# Antibody variants against a TfoX N-terminal domain-containing protein

Our target is a TfoX N-terminal domain-containing protein: MATSKEGKDFILEQTSLLDCVTARPMMGEYLLYNDGLLFGGIYDERLLVKIVPENEKYNMEEVIPYKGAKPMYHLEETWNRELVRDIILDTCKGLPINTKK

We start from this antibody Fv, its heavy (H:) and light (L:) chains each numbered sequentially: VH: EVQLVESGAEVKKPGSSVKVSCKASGYTYDVDIAHWVRQAPGQGLEWMGGINVNEGSTYYAQKFQGRVTITADESTSTAYMELSSLRSEDTAVYYCARVRPDEGYSTLVWGQGTTVTVSS VL: QSALTQPASVSGSLGQSVTISCTGTSSDIGRSNYVSWYQQHPGKAPNLMIYEDIRASGVSNRFSGSKSGNTASLTISGLQAEDEADYYCSSFLSILDLVFGGGTKLTVL

Backbone model:
């Protein structure tokens, strides 16, 4: 499965309420960062975020992004840019800051 | 630049196991993916399985399910492949291939290969 | 159903062009999956030639890659003796799932 450049561009537009969201291509999909912090990705045209306690309140569906992977949350309501912003911010709150060597 | 070093050649008897290692240096990406690919003499490339080194998640080719175990040590950026119940047809060069993201694309960086010979 | 299909062999005369095909299903190639091409000379590890339509560093402009529908193609123009090798296509079906074509032996006549 894969994500098109057009699909990635569309999803990035839905994150536009955040100033520092970036995408990095990875094996036909995209990794998503907020100010350098990896919070999720785009897998088979779907916006997925890492599962953390802080984003459980949004009741998102768990999906497996690819065979063998750990579950992630599927952010389905991409048209709601304020919700997208809130979910990404809450997801980042639950992630460790990667400061290791 | 990512550099891969695989463990040395091995000669094994049928029924035994082999464990090959693949250490990466210069790997700076948040997601470290390693694949194991073998090539029997005169044959094509055969994918065996892959691992996310950071999370330990694995996926195996159906042909090797039950005989192959792929593991990793994230602290040393080392992936391992263990193949059990060896047979003569397992004689091959075993390659480690690590994924390198490159400006919109992903490519494989290959180890030098580990020759495993299975003979009675 | 995960394997990519390549012809077992192709041949061409010095100076001519050849095209090696690599065909899969829509989930193997036809979406935005990146297809890479590797050249392998006897006794050596595979060597990256093309990823999608981009040549790897140091690869002659005689090599080009393309994709249409479920088929990726490697075209080698101006064939030279050193082009005689095995060529493999590969695709990432997912982050942990990699597929190779069966390989194509190129003979330069």
């Amino acid at each position: 499965m894969a994500t098109s450049k057009e699909g990635k561009d569309f999803i990035l537009e839905q994150t536009s309420l955040l100033d520092c969201v970036t995408a990095r291509p990875m094996m036909g999909e995209y990794l998503l960062y907020n100010d350098g912090l990896l919070f999720g990705g785009i897998y088979d045209e779907r916006l997925l975020v890492k599962i953390v306690p802080e984003n459980e309140k949004y009741n998102m569906e768990e999906v497996i992004p690819y065979k063998g992977a750990k579950p992630m949350y599927h952010l389905e309501e991409t048209w709601n840019r304020e919700l997208v912003r809130d979910i990404i911010l809450d997801t980042c709150k639950g992630l460790p800051i990667n400061t290791k060597k | 630049e990512v550099q891969l070093v695989e463990s040395g050649a091995e000669v094994k008897k049928p029924g035994s196991s082999v464990k090959v290692s693949c250490k990466a240096s210069g790997y700076t990406y948040d997601v470290d993916i390693a694949h194991w690919v073998r090539q029997a003499p005169g044959q094509g490339l055969e994918w065996m399985g892959g691992i996310n080194v950071n999370e330990g998640s694995t996926y195996y080719a159906q042909k090797f399910q039950g005989r192959v175990t792929i593991t990793a040590d994230e602290s040393t950026s080392t992936a391992y492949m263990e193949l059990s119940s060896l047979r003569s047809e397992d004689t091959a060069v075993y390659y480690c291939a690590r994924v390198r993201p490159d400006e919109g694309y992903s490519t494989l960086v290959w180890g030098q290969g580990t020759t495993v010979t299975v003979s009675s | 159903q995960s394997a990519l299909t390549q012809p077992a062999s192709v041949s061409g005369s010095l100076g001519q062009s050849v095209t090696i095909s690599c065909t899969g299903t829509s989930s193997d190639i036809g979406r935005s999956n990146y297809v890479s091409w590797y050249q392998q000379h006897p006794g050596k590890a595979p060597n990256l030639m093309i990823y999608e339509d981009i040549r790897a560093s140091g690869v002659s402009n005689r090599f080009s890659g393309s994709k249409s529908g479920n088929t990726a193609s490697l075209t080698i123009s101006g064939l030279q003796a050193e082009d005689e090798a095995d060529y493999y296509c590969s695709s990432f079906l997912s982050i942990l799932d990699l597929v190779f074509g069966g390989g194509t032996k190129l003979t330069v006549l």

Every structure and outcome here reflects a computational model's view of the interface, and none is a laboratory measurement.

## Step 1: L:I95V and L:L96W

We begin in CDR-L3 with L:I95V and L:L96W. The variant scores below the starting design, which remains our parent sequence.

Originally, L:I95 rests against the target's M27, Y43 and Y66, and L:L96 against its Y66 and G68. After the mutations, the model cannot place the antibody with confidence. Valine removes a carbon while tryptophan adds a bulky double ring, so a gap, crowding or both could be responsible.

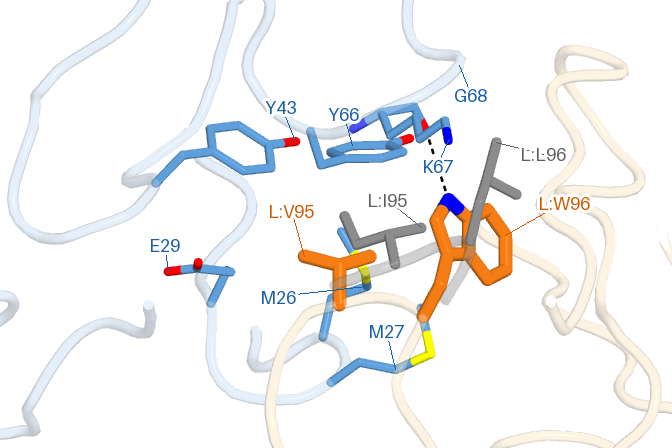
L:I95V and L:L96W near target M27, Y43, Y66 and G68, with old side chains gray, new ones orange and target residues blue. Throughout, dashed lines are the polar contacts of just the one model drawn; the text counts only contacts that most of the models share.

## Step 2: H:D30L and H:S57K

On the heavy chain, we try H:D30L and H:S57K. This is expected to be a much weaker binder, and we keep the parent sequence.

H:D30, in CDR-H1, lies against the target's Y33, while H:S57, in CDR-H2, hydrogen-bonds to the backbone of its G68. The variant has no reliable pose to inspect. Plausibly, a long lysine cannot reproduce serine's short reach to the backbone, and leucine offers nothing to a tyrosine hydroxyl.

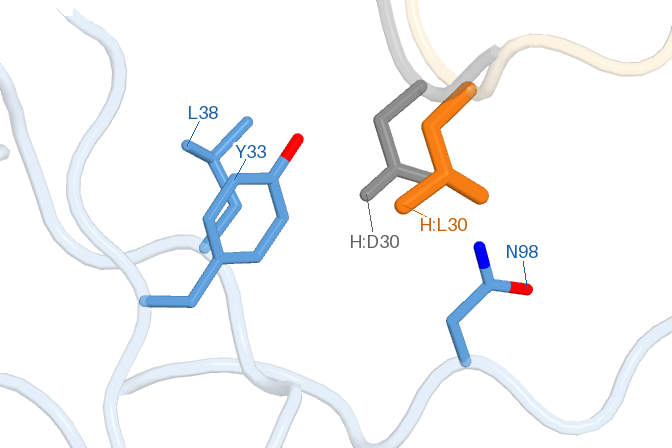
H:D30L, overlaid on the earlier design's pose, with target Y33, L38 and N98.

## Step 3: H:V99T and H:D102K

Now we make H:V99T and H:D102K in CDR-H3. The result scores far above the parent sequence and takes its place.

Threonine at H:99 touches the target's M26 and M27, just as valine does, and neither residue at H:102 holds a steady contact. The gains appear elsewhere: H:N52 hydrogen-bonds to the target's Y66, H:Y105 meets its R24, and H:L108 meets its M27. Threonine keeps valine's branched shape but introduces a hydroxyl, and lysine reverses a charge. Either might settle the loop differently, and we cannot separate their effects.

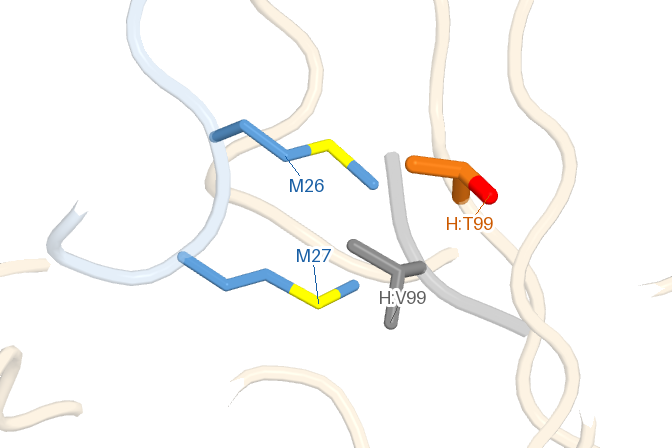
H:V99T beside target M26 and M27.

## Step 4: H:E55Y and H:Y59D

In CDR-H2, we combine H:E55Y with H:Y59D. The pair scores far below the parent sequence and is dropped.

Locally, things look reasonable. The new H:Y55 still touches the target's K70, and H:D59 stays against its K67, even adding a salt bridge. L:Y34 also gains contact with target G28. But H:Y105 leaves target R24, H:L108 leaves target M27, and a backbone hydrogen bond between L:L93 and target M1 disappears. An attractive charge pair apparently cannot make up for disruption across the interface.

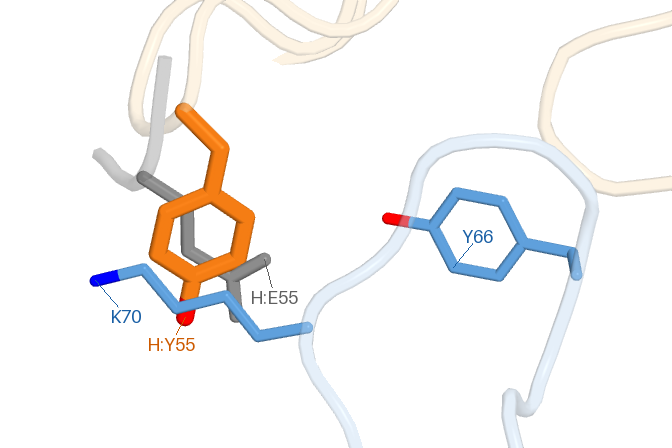
H:E55Y with target Y66 and K70.

## Step 5: H:E55I and L:F92T

Next come H:E55I and, in CDR-L3, L:F92T. The prediction is for a much weaker binder, so the parent sequence stands.

In the parent sequence, H:E55 lies along the target's K70, and L:F92 against its M27. The variant finds no convincing placement. Isoleucine removes a negative charge beside a lysine, and threonine removes an aromatic ring well suited to methionine. Either loss could matter.

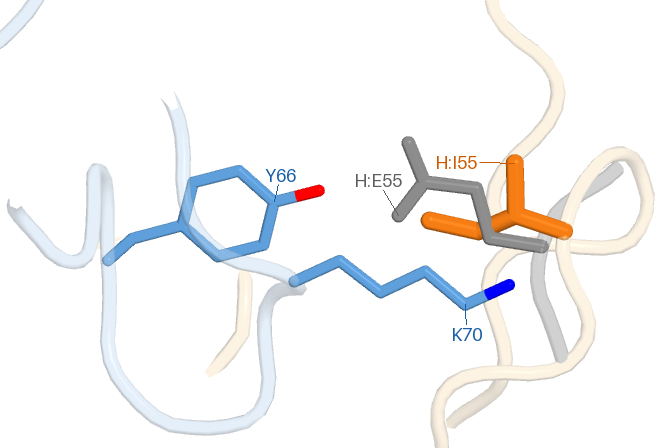
H:E55I, superimposed on the earlier design's pose, near target Y66 and K70.

## Step 6: H:S106G and L:Y34L

Here we pair H:S106G in CDR-H3 with L:Y34L in CDR-L1. This variant scores above the parent sequence, and we carry both mutations forward.

Both involve the target's M27. Serine at H:106 already hydrogen-bonds to that residue's backbone, and glycine makes the link backbone to backbone. Tyrosine at L:34 only grazes target M27 and G28, whereas leucine settles against M27, although H:L108 loses its own contact there. Glycine may ease the loop's approach, and leucine may fit the methionine more snugly, but the credit belongs to the pair.

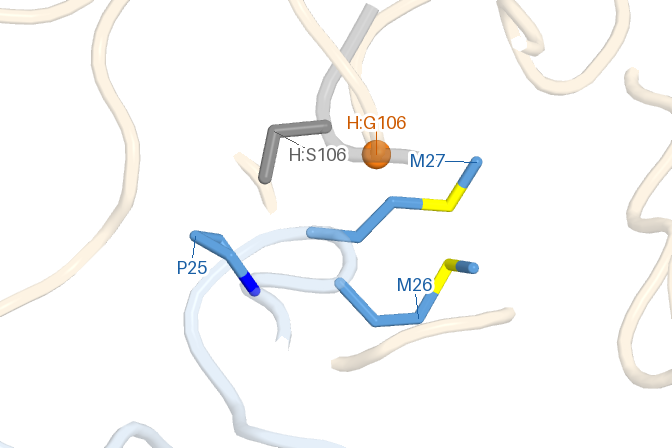
H:S106G alongside target P25, M26 and M27.

## Step 7: H:E55A and H:G106L

From that new parent sequence, we try H:E55A and H:G106L. Together they score far below it, and neither is kept.

Alanine trims away most of the side chain that meets the target's K70. Leucine adds bulk where H:G106 bonds to the backbone of target M27. Crowding at that close approach is a reasonable guess, but the predicted complex is too uncertain to show it.

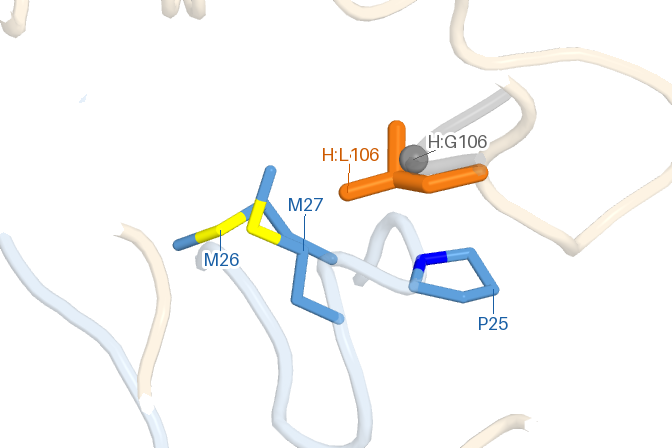
H:G106L with target P25, M26 and M27.

## Step 8: H:Y59Q and H:Y105W

Now we replace two tyrosines, through H:Y59Q and H:Y105W. We expect a weaker binder from this prediction, and stay with the parent sequence.

Glutamine at H:59 preserves the contact with the target's K67. In CDR-H3, H:Y105 spans the target's R24, P25 and M26, while tryptophan retains R24 and P25 but misses M26. The larger ring may fit this stretch less well, though losing the ring at H:59 could also contribute.

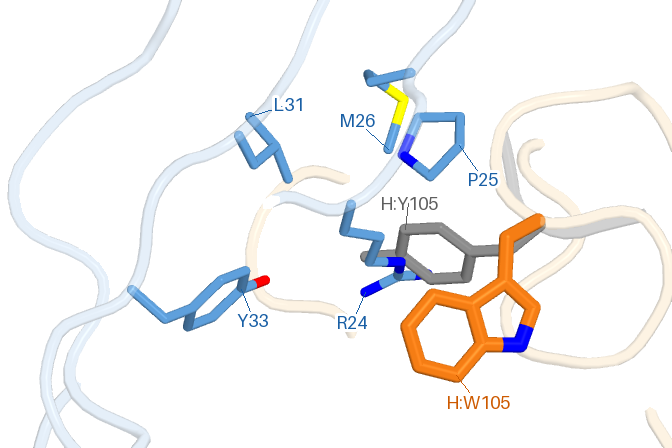
H:Y105W among target R24, P25, M26, L31 and Y33.

## Step 9: H:Y105L and H:T107V

Staying in CDR-H3, we make H:Y105L and H:T107V. This combination scores far below the parent sequence, so we set it aside.

Leucine at H:105 reaches only the target's P25, giving up R24 and M26. H:T107 just brushes target M27, and valine there has no lasting contact. Tyrosine's flat face can lie along both arginine and proline, which may explain why leucine is a poor substitute. The hydroxyl lost at H:107 might also affect the loop's shape.

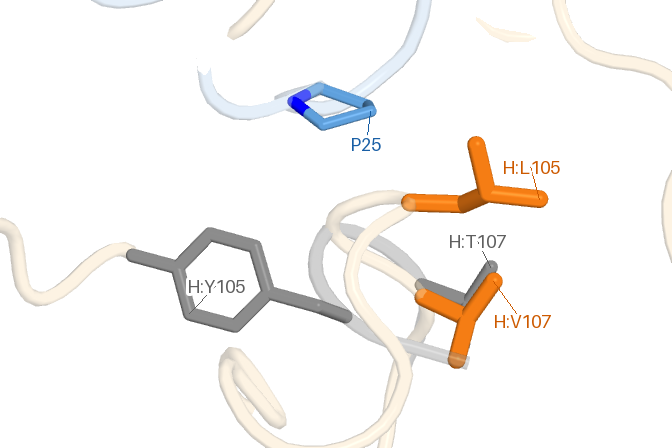
H:Y105L and H:T107V near target P25, with the old binder laid onto the new pose.

## Step 10: H:D30Y and H:E55Y

What about introducing tyrosines, with H:D30Y and H:E55Y? The variant is expected to be a far weaker binder, and the parent sequence is unchanged.

In the parent sequence, H:D30 both touches and hydrogen-bonds to the target's Y33, while H:E55 meets its K70. With both acids replaced by large neutral rings, the model settles on no dependable arrangement. Added bulk and lost charge are both possible causes.

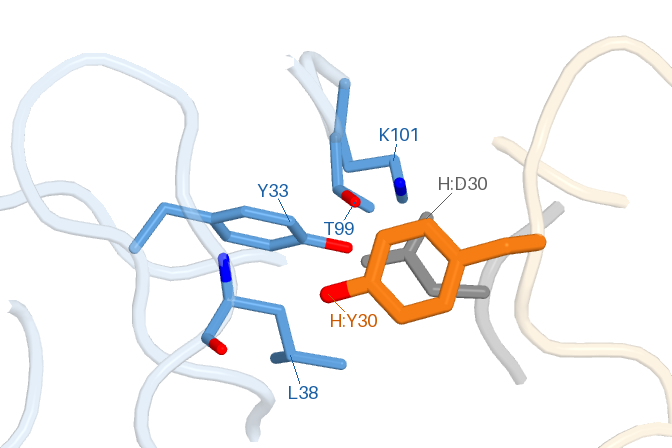
H:D30Y, placed on the earlier design's pose, with target Y33, L38, T99 and K101.

## Step 11: H:T99S and L:L96I

We turn to H:T99S and L:L96I. They score far below the parent sequence and go no further.

H:T99 normally sits against the target's M26, and L:L96 against its Y66. Serine merely removes a methyl group, and isoleucine moves a branch point, yet the antibody's placement becomes uncertain. This suggests that exact shape matters at one or both positions.

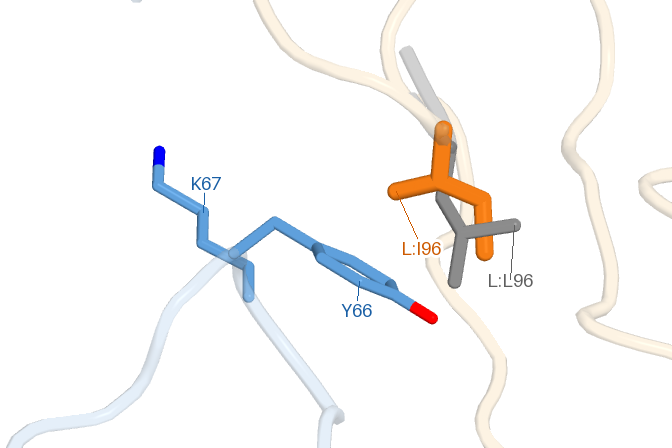
L:L96I beside target Y66 and K67.

## Step 12: L:N33D and L:S94T

On the light chain, we combine L:N33D in CDR-L1 with L:S94T in CDR-L3. A much weaker binder is predicted, and we retain the parent sequence.

L:N33 only skims the target's M1 and A2, and L:S94 its M1 and Y66. The variant yields no trustworthy pose, and such faint original contacts do not explain so large a drop.

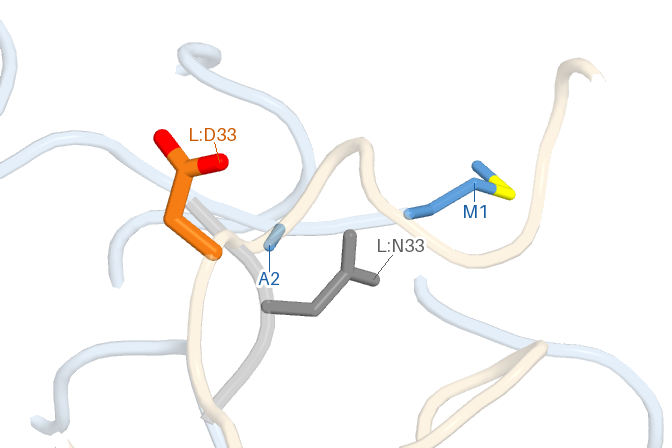
L:N33D, overlaid on the earlier design's pose, near target M1 and A2.

## Step 13: H:D30N and L:S32R

Now take H:D30N with L:S32R in CDR-L1. The variant scores far below the parent sequence, and we discard it.

Asparagine at H:30 keeps the hydrogen bond to the target's Y33, but now leans on its K100 instead of Y33. Arginine at L:32 keeps serine's contact with target S4 and adds a salt bridge to target E45. These contacts do not account for the outcome. Both mutations make the antibody more positive, which might be unfavorable at these particular sites.

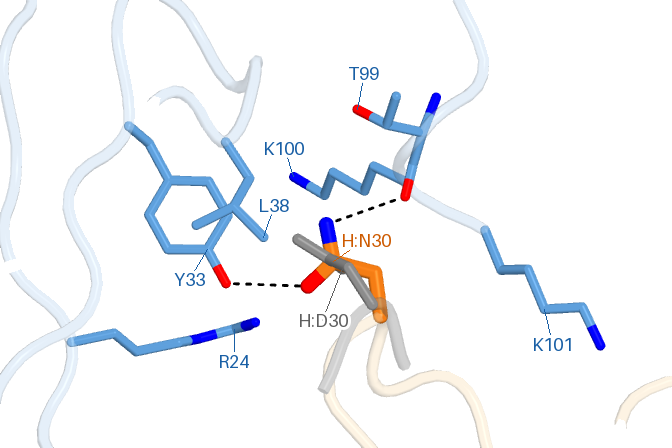
H:D30N with target residues including R24, Y33, L38 and K100.

## Step 14: H:T99V and L:F92L

Here H:T99V restores the starting valine, alongside L:F92L. This is expected to be a much weaker binder than the parent sequence, so neither mutation stays.

Threonine at H:99 contacts the target's M26, whereas valine contacts its M27. Leucine at L:92 still reaches target M27, as phenylalanine does. Elsewhere, H:G106 loses its backbone bond to target M27, L:S32 leaves target S4, and L:I95 leaves target E29. The fit around the methionines seems to shift. That agrees with step 3 in pointing toward threonine, but neither step isolates it.

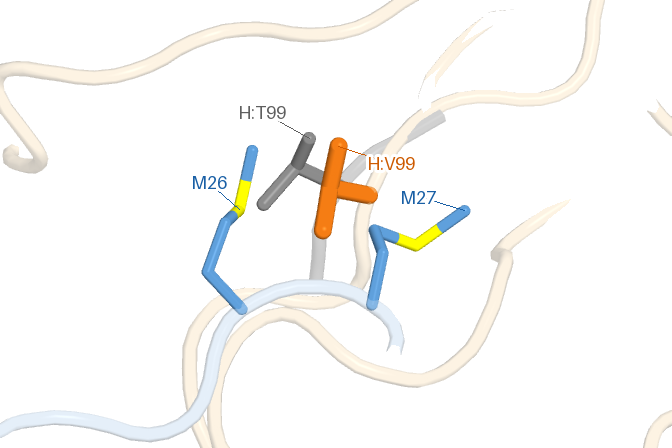
H:T99V next to target M26 and M27.

## Step 15: H:T99M and L:S94L

We then try H:T99M with L:S94L. The pair scores far below the parent sequence, which we keep.

Methionine puts a longer chain where H:T99 meets the target's M26. Leucine enlarges L:S94, which lightly touches the target's M1 and Y66. There may be too little room at either site, although without a credible pose that remains an inference.

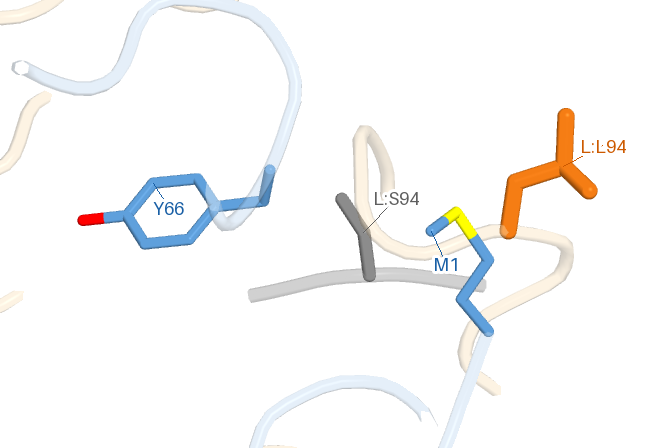
L:S94L, superimposed on the earlier design's pose, with target M1 and Y66.

## H:V99T, H:D102K, H:S106G and L:Y34L together

The best design overall carries the mutations from steps 3 and 6. It scores far above the start, and its interface is predicted with confidence.

Here is its sequence: VH: EVQLVESGAEVKKPGSSVKVSCKASGYTYDVDIAHWVRQAPGQGLEWMGGINVNEGSTYYAQKFQGRVTITADESTSTAYMELSSLRSEDTAVYYCARTRPKEGYGTLVWGQGTTVTVSS VL: QSALTQPASVSGSLGQSVTISCTGTSSDIGRSNLVSWYQQHPGKAPNLMIYEDIRASGVSNRFSGSKSGNTASLTISGLQAEDEADYYCSSFLSILDLVFGGGTKLTVL

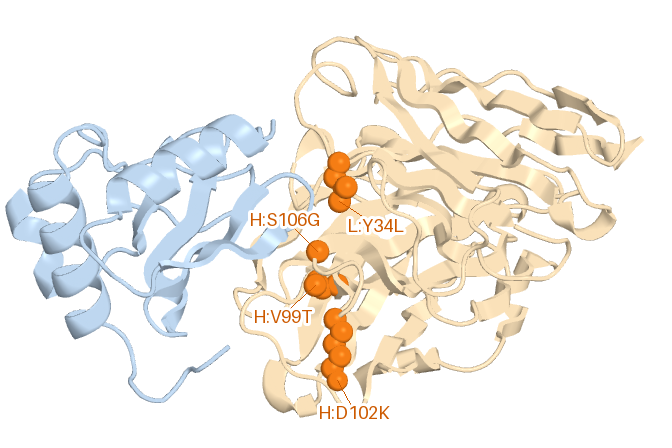
The whole final complex, with the target pale blue, the binder pale orange and side chains that differ from the start as orange spheres.

So what does this target want? The predictions favor a close, largely nonpolar fit around its M26 and M27, supplied by H:V31, H:I33, L:L34, L:F92 and L:I95. They favor a compact threonine at H:99, a glycine at H:106 bonding to the target's M27 backbone, and a tyrosine at H:105 lying across its R24, P25 and M26.

Along the target's loop from Y66 to K70, the favored design has leucine at L:96, tyrosine at H:59 and glutamate at H:55, with hydrogen bonds from the small polar H:N52 and H:S57. Aspartate at H:30 bonds to target Y33, and the backbone of L:L93 bonds to that of target M1.

Because the mutations come in pairs, each individual preference is tentative. Still, the predictions argue against replacing the acids at H:30 and H:55, changing the aromatic residues at H:59, H:105 and L:92, adding bulk at H:106 or L:94, or reshaping H:99 and L:96. They also favor preserving the fit around the target's methionines over adding a salt bridge at the edge.